Nanobody recognition of holo-[acyl-carrier-protein] synthase

An arginine projected from a helix of the target, holo-[acyl-carrier-protein] synthase from Eubacteriales, placing a positive charge between a largely hydrophobic pocket and a loop with accessible backbone groups. The binder was a 121-residue nanobody, numbered here sequentially along its chain. All structures were computed, and every binding outcome was a prediction drawn from them rather than a measurement.

Target sequence: MSELRGIGLDICGIARMAQQLDNTHFLQRILTKEEIAYLRSRGASAADTLAGLYAAKEAVVKALGCGIAFPLTEIAISHTAHGQPTAALSGEAALRYPGHLLLTITHDAGVAAASALYLE

Starting nanobody: DVQLQESGGGSVQAGGSLTLSCTASGLTHRYYDMGWYRQAPGKERELIATIGSDGSTWYKDSVQGRFIITRDNTGDNTKSTVTLQMNRLKPEDTAVYYCNTFDRRNFEMTWGQGTRVTVSS

Predicted starting complex, target first:
Amino acid sequence: MSELRGIGLDICGIARMAQQLDNTHFLQRILTKEEIAYLRSRGASAADTLAGLYAAKEAVVKALGCGIAFPLTEIAISHTAHGQPTAALSGEAALRYPGHLLLTITHDAGVAAASALYLE
Amino acid sequence: DVQLQESGGGSVQAGGSLTLSCTASGLTHRYYDMGWYRQAPGKERELIATIGSDGSTWYKDSVQGRFIITRDNTGDNTKSTVTLQMNRLKPEDTAVYYCNTFDRRNFEMTWGQGTRVTVSS
Repeated sequence: MSELRGIGLDICGIARMAQQLDNTHFLQRILTKEEIAYLRSRGASAADTLAGLYAAKEAVVKALGCGIAFPLTEIAISHTAHGQPTAALSGEAALRYPGHLLLTITHDAGVAAASALYLE
Repeated sequence: DVQLQESGGGSVQAGGSLTLSCTASGLTHRYYDMGWYRQAPGKERELIATIGSDGSTWYKDSVQGRFIITRDNTGDNTKSTVTLQMNRLKPEDTAVYYCNTFDRRNFEMTWGQGTRVTVSS
């Protein structure tokens, strides 16, 4: 049986994040290679997508309560066939946090917002 | 604006140690990550160690156990000094090392000028 262990929420400004779309070091600091490829496929939605990915990862970090104990690239955001966002941990993060994550992402009013629940 | 002052570096024999230091000034809040990247000749710049204002750390596997990052912040959170102690250096650690800040609130990165480290066999 799963117990709720943590909750996280984060809000990320889209316009400010748009300034980072061509900043390779920034993107590599926060995104997996797969996420960067996804971002590049988004066309006019790239800034919204980047802000959503960042908000999602920060929400996960807050749900885990871990600060920067592992890089954000160990949190992989993907989507189901129906578009529902998912988060999976890898590397040291997966060893330290064996439970599972629920995630939601939304965009409105120039911001991306994400909420995460961590269950064990 | 964030400004970085780097020091340290140089040449050592394999097995030796070096210490890099970096002072960030112009910080406007307490949510800056600091750390080092390195770039070997012909290679891409890679992140090797980070430390948050709360003291939490991360290390790339290739330096885990050999490199130690520490951080000291001023009480008003306008300056931060990070130190990278590099032990048991190998020739493959030869690179230019760049101090970096990552502003978690404003999504800005600031880079130092780079400090050359050469490890000879």

Initially, the target's Arg29 formed a salt bridge with the binder's Asp33. From CDR3, Phe102 lay against the target's Phe26 and Arg29, Phe107 occupied the pocket, and Arg104 paired with the target's Glu58. CDR2 met the target loop around Ile68. Every mutation was made in the binder and judged against the baseline, the best design up to that point.

Design 1. Mutating threonine 50 to glutamate and serine 56 to glycine, both in CDR2, was flagged as probably neutral for predicted affinity. Thr50 had only grazed the target's Arg29 and Ile68, whereas Glu50 formed a salt bridge with Arg29. Gly56, lacking a hydroxyl, gave up the hydrogen bond from Ser56 to the Ile68 backbone. Gain and loss may have cancelled, and the baseline stood.

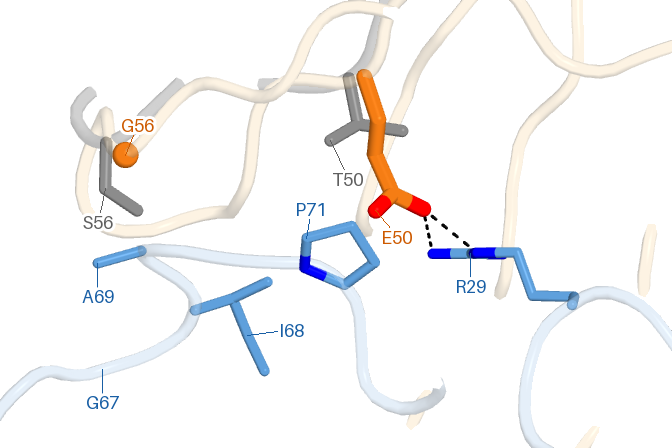
Thr50 to glutamate and Ser56 to glycine near target Arg29 and Ile68, with old side chains gray, new ones orange and target residues blue. In every panel, a dashed line is a polar contact in that particular model; the text follows the consensus of the predictions, so the two can differ.

Design 2. Tryptophan 58 to methionine in CDR2 and phenylalanine 107 to tryptophan in CDR3, when placed in the baseline, shifted predicted binding unfavorably. Trp58 had rested on the target's Phe70 and Pro71, and Phe107 had nestled among its Cys12, Arg16, Met17, Gln20, Phe26 and Tyr54. The variant could not be placed reliably. Methionine may have offered too little flat surface, or tryptophan too much bulk for the pocket.

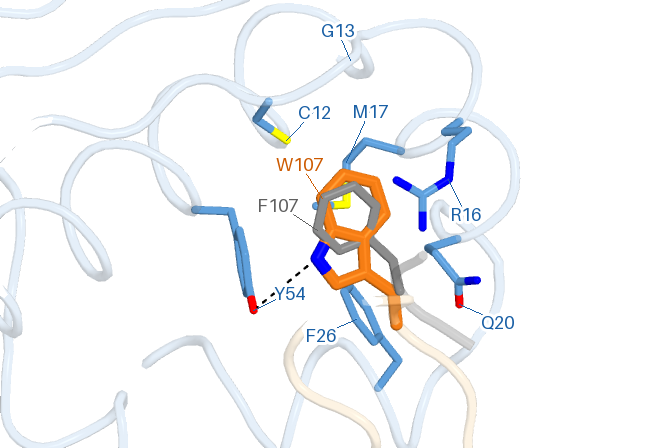
Phe107 to tryptophan among target Cys12, Arg16, Met17, Gln20, Phe26 and Tyr54.

Design 3. Once asparagine 106 in CDR3 was mutated to valine, the nanobody became a weaker predicted binder. Asn106 had lain against the target's Arg16 and hydrogen-bonded to it. Valine's side chain cannot accept such a bond, which may explain why no dependable binding geometry emerged.

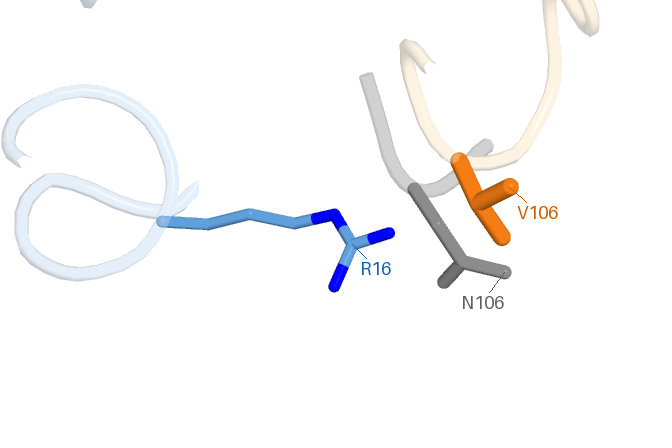
Asn106 to valine beside target Arg16.

Design 4. Mutating asparagine 100 to aspartate and methionine 109 to leucine, both in CDR3, signalled a gain in predicted affinity. Asn100 had made no lasting contact, but Asp100 formed a salt bridge with the target's Arg29, which the framework residue Tyr37 now also hydrogen-bonded. Leu109 kept methionine's contacts with the target's His25 and Arg29, though not Phe26. Better charge pairing was a plausible cause, but neither mutation was tested alone. Both entered the baseline.

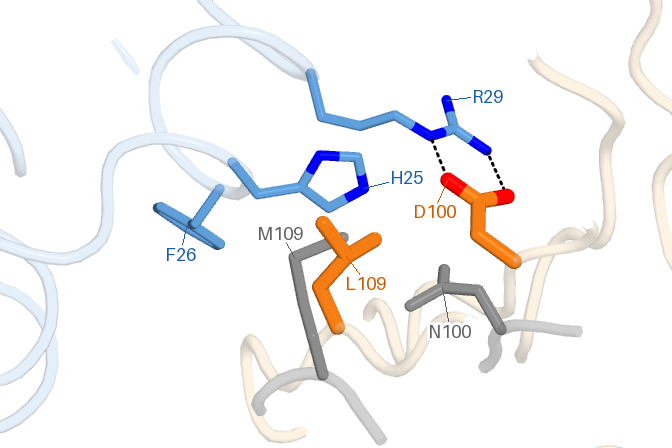
Asn100 to aspartate and Met109 to leucine near target His25, Phe26 and Arg29.

Design 5. Arginine 104 to tyrosine and leucine 109 to phenylalanine, placed together in CDR3, shifted predicted binding sharply for the worse. Arg104 had paired with the target's Glu58 and hydrogen-bonded through its backbone to Tyr54. Tyrosine removed the charge, while phenylalanine brought a rigid ring to the spot beside the target's His25 and Arg29. Either could have accounted for the uncertain placement of the variant.

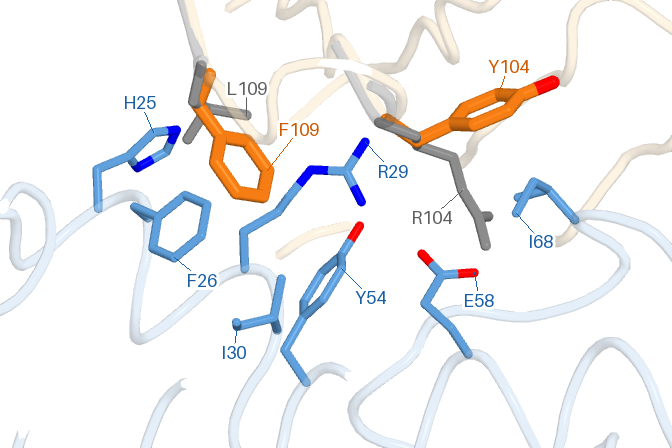
Arg104 to tyrosine and Leu109 to phenylalanine, laid onto the earlier design's pose near target His25, Arg29, Tyr54 and Glu58.

Design 6. With threonine 57 in CDR2 and leucine 109 each mutated to arginine, the nanobody became a much weaker predicted binder. Thr57 had had no consistent partner, while Leu109 had touched the target's His25 and Arg29. A positive charge so near Arg29 could have been repelled, but the complex was too poorly defined to confirm this or to clear Arg57.

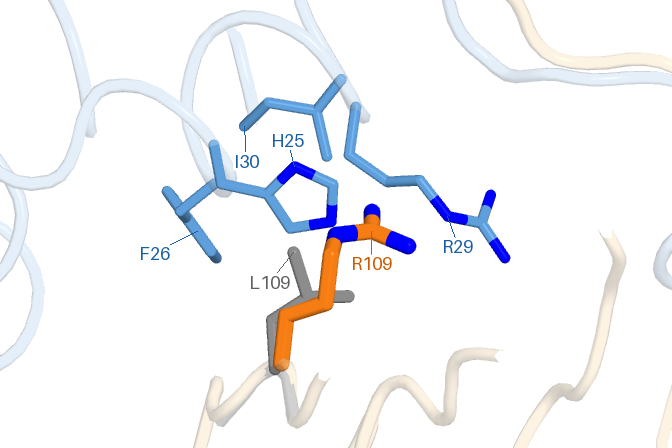
Leu109 to arginine, laid onto the earlier design's pose near target His25, Phe26 and Arg29.

Design 7. Mutating threonine 50 to serine was flagged as a loss of predicted affinity. Removing the methyl group ended a glancing contact with the target's Arg29, and the serine found no steady partner in this setting. Elsewhere, Asp100 settled against Arg29 and Leu109 against the target's Phe26, so the contacts did not readily explain the decline.

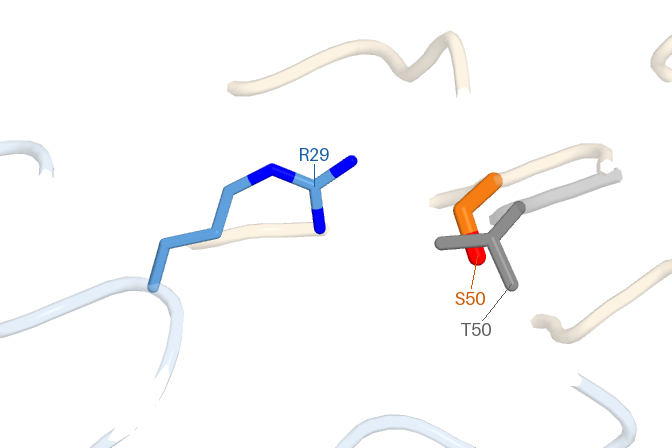
Thr50 to serine near target Arg29.

Design 8. Serine 56 to threonine and arginine 104 to serine, when introduced into the baseline, moved predicted binding strongly in the unfavorable direction. Ser56 had sat against the target's Ile68, where a branched side chain might fit differently. Ser104 had neither the length nor the charge to pair with the target's Glu58. No trustworthy complex was obtained, and the effects could not be separated.

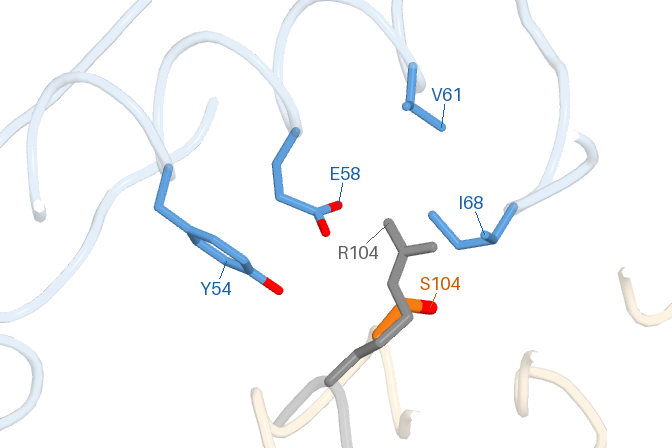
Arg104 to serine near target Tyr54, Glu58 and Ile68.

Design 9. Once aspartate 100 was returned to asparagine and leucine 109 mutated to phenylalanine, the nanobody was predicted to bind far more weakly. The neutral amide could not keep the salt bridge to the target's Arg29, and the binding mode became uncertain. Since the starting design had docked with Asn100, Phe109 may also have interfered, perhaps by crowding the target's His25 and Arg29.

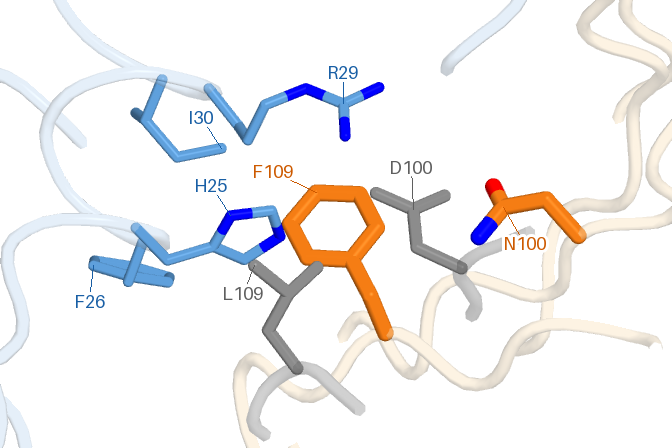
Asp100 to asparagine and Leu109 to phenylalanine near target His25, Phe26 and Arg29.

Design 10. Mutating aspartate 54 to isoleucine in CDR2 and phenylalanine 107 to leucine pointed to lower predicted affinity. Asp54 had brushed the target's Gly67, and Ile54 made no persistent contact. Leu107 stayed in the pocket but lost the target's Cys12 and the backbone hydrogen bond to its Gln20. Leucine may have underfilled the space, although the mutation at 54 could have contributed.

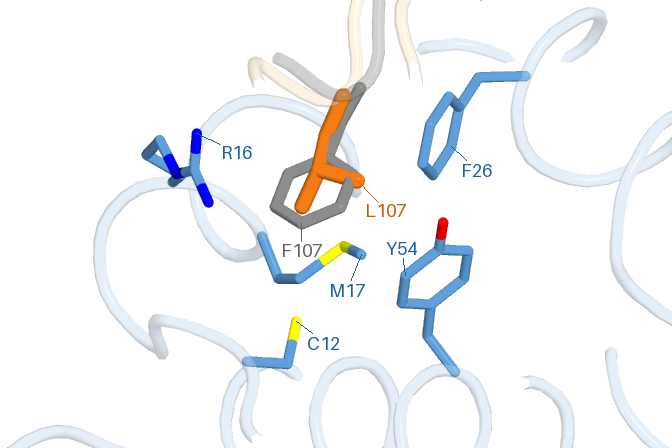
Phe107 to leucine among target Cys12, Arg16, Met17, Phe26 and Tyr54.

Design 11. Aspartate 100 to glutamate and arginine 104 to threonine, placed in the baseline, produced a large unfavorable shift in predicted binding. Glutamate kept the charge that had paired with the target's Arg29, on a longer arm, while threonine could not form the salt bridge to its Glu58. As with the other replacements of Arg104, the model found no convincing arrangement, suggesting a need for that ion pair, though a second mutation was always present.

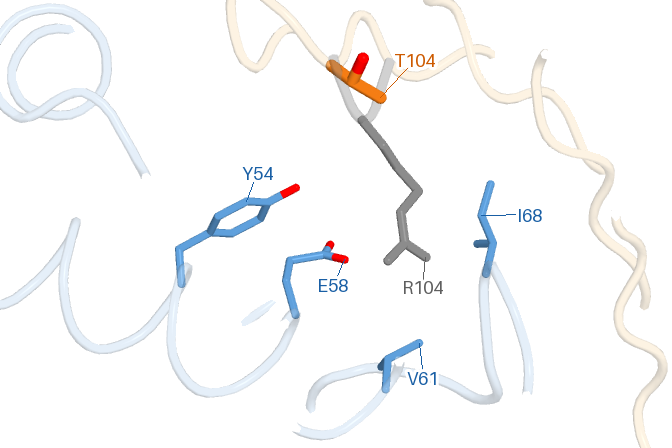
Arg104 to threonine near target Tyr54, Glu58 and Ile68.

Design 12. Once arginine 30 was mutated to aspartate and tyrosine 32 to asparagine, both in CDR1, the nanobody became a tighter predicted binder. Neither original residue had engaged the target steadily; Asp30 did not either, and Asn32 only skimmed its Ile68. Between them, however, the binder's Tyr31 now lay against the target's Ile68 and Glu58 and hydrogen-bonded to the latter. The pair apparently acted by repositioning this neighbor, and both were carried forward.

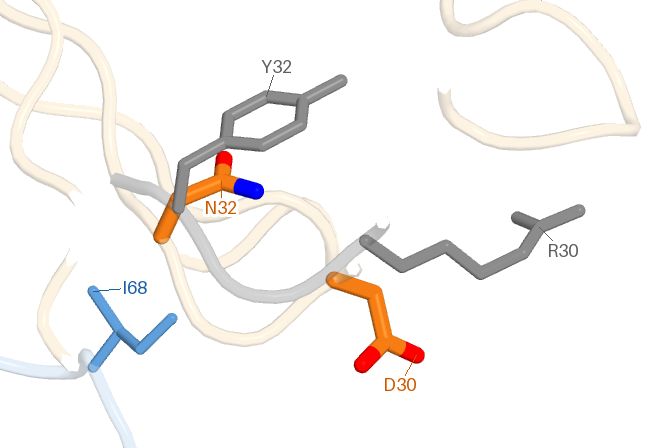
Arg30 to aspartate and Tyr32 to asparagine near target Ile68.

Design 13. Mutating asparagine 32 to threonine and serine 56 to arginine was flagged as a large loss of predicted affinity. Thr32 lost the faint contact with the target's Ile68. Ser56 had lightly touched Ile68 and Ala69, and Arg56 only skimmed Ile68. More tellingly, the binder's Tyr31 lost its hold on Glu58 and Ile68, suggesting that one or both mutations had disturbed the placement of CDR1.

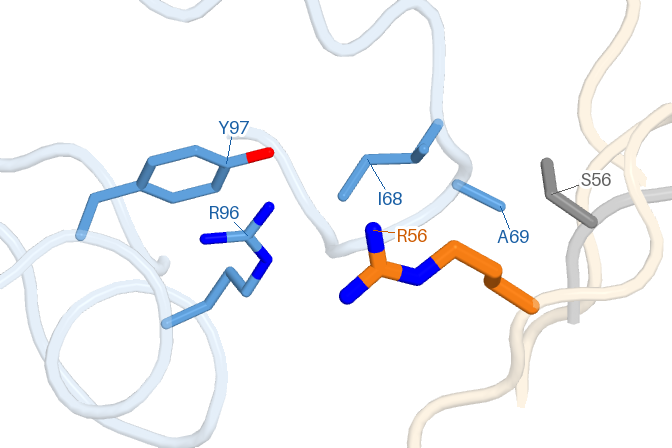
Ser56 to arginine near target Ile68, Ala69 and Arg96.

Design 14. Threonine 50 to serine, when placed in the current baseline, shifted predicted binding favorably. Where threonine had grazed the target's Arg29, serine hydrogen-bonded to its Ala69 backbone. The binder's Asp54 gained a hydrogen bond to the Ile68 backbone and Ser56 met Gly67, while Tyr31, Asp33 and Trp58 each gave up some contact. The same mutation had been unfavorable in design 7, so the intervening CDR1 changes presumably let the smaller residue bring CDR2 closer to the target loop. Ser50 joined the baseline.

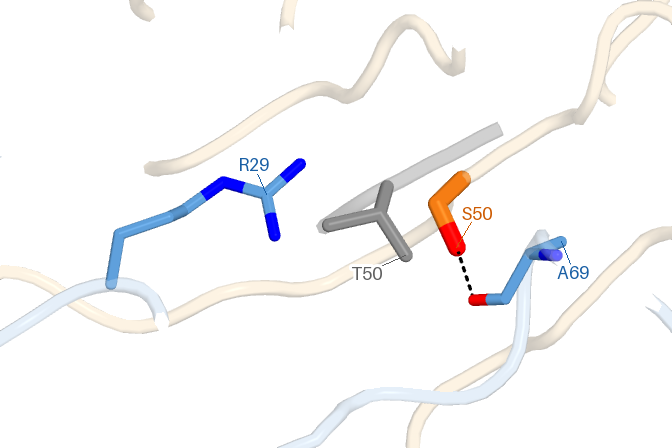
Thr50 to serine near target Arg29 and Ala69.

Design 15. With threonine 57 mutated to valine and arginine 105 in CDR3 to lysine, the nanobody was predicted to bind about as tightly as before. Valine matched threonine's shape and its light touch on the target's Ala69. Lys105 preserved the hydrogen bond to the target's Arg16, which came from the binder's backbone and presumably did not require arginine. The baseline was retained.

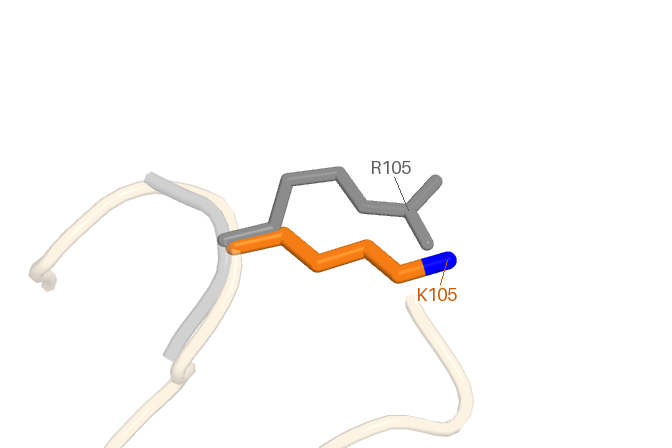
Arg105 to lysine, with no target residue near enough to be drawn.

The best overall was design 14, which carried Asp30, Asn32, Ser50, Asp100 and Leu109. It had a confidently modelled interface and was predicted to bind far better than the starting nanobody.

Final nanobody: DVQLQESGGGSVQAGGSLTLSCTASGLTHDYNDMGWYRQAPGKERELIASIGSDGSTWYKDSVQGRFIITRDNTGDNTKSTVTLQMNRLKPEDTAVYYCDTFDRRNFELTWGQGTRVTVSS

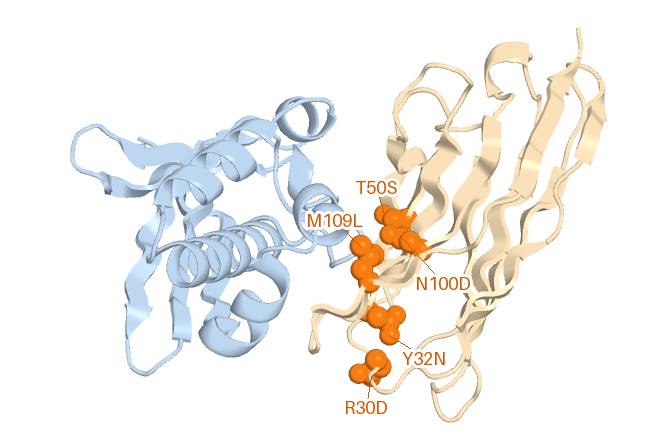
The final complex, with the target pale blue, the binder pale orange and side chains that differ from the start as orange spheres.

The predictions favored a binder that surrounded the target's Arg29 with carboxylates at 33 and 100, a tyrosine hydroxyl at 37, and nonpolar Phe102 and Leu109. They favored phenylalanine at 107 for the pocket, arginine at 104 opposite the target's Glu58, and a hydrogen-bonding residue at 106 near its Arg16. The target loop from Gly67 to Pro71 was best met by small polar side chains at 50, 54 and 56 that bonded to its backbone, with Tyr31 and Trp58 supplying aromatic surface. The value of Ser50 depended on having Asp30 and Asn32 in CDR1.

The predictions argued against valine at 106 and, less certainly because these mutations came in pairs, against resizing residue 107, removing the charge at 104, placing a ring or positive charge at 109, or enlarging residue 56.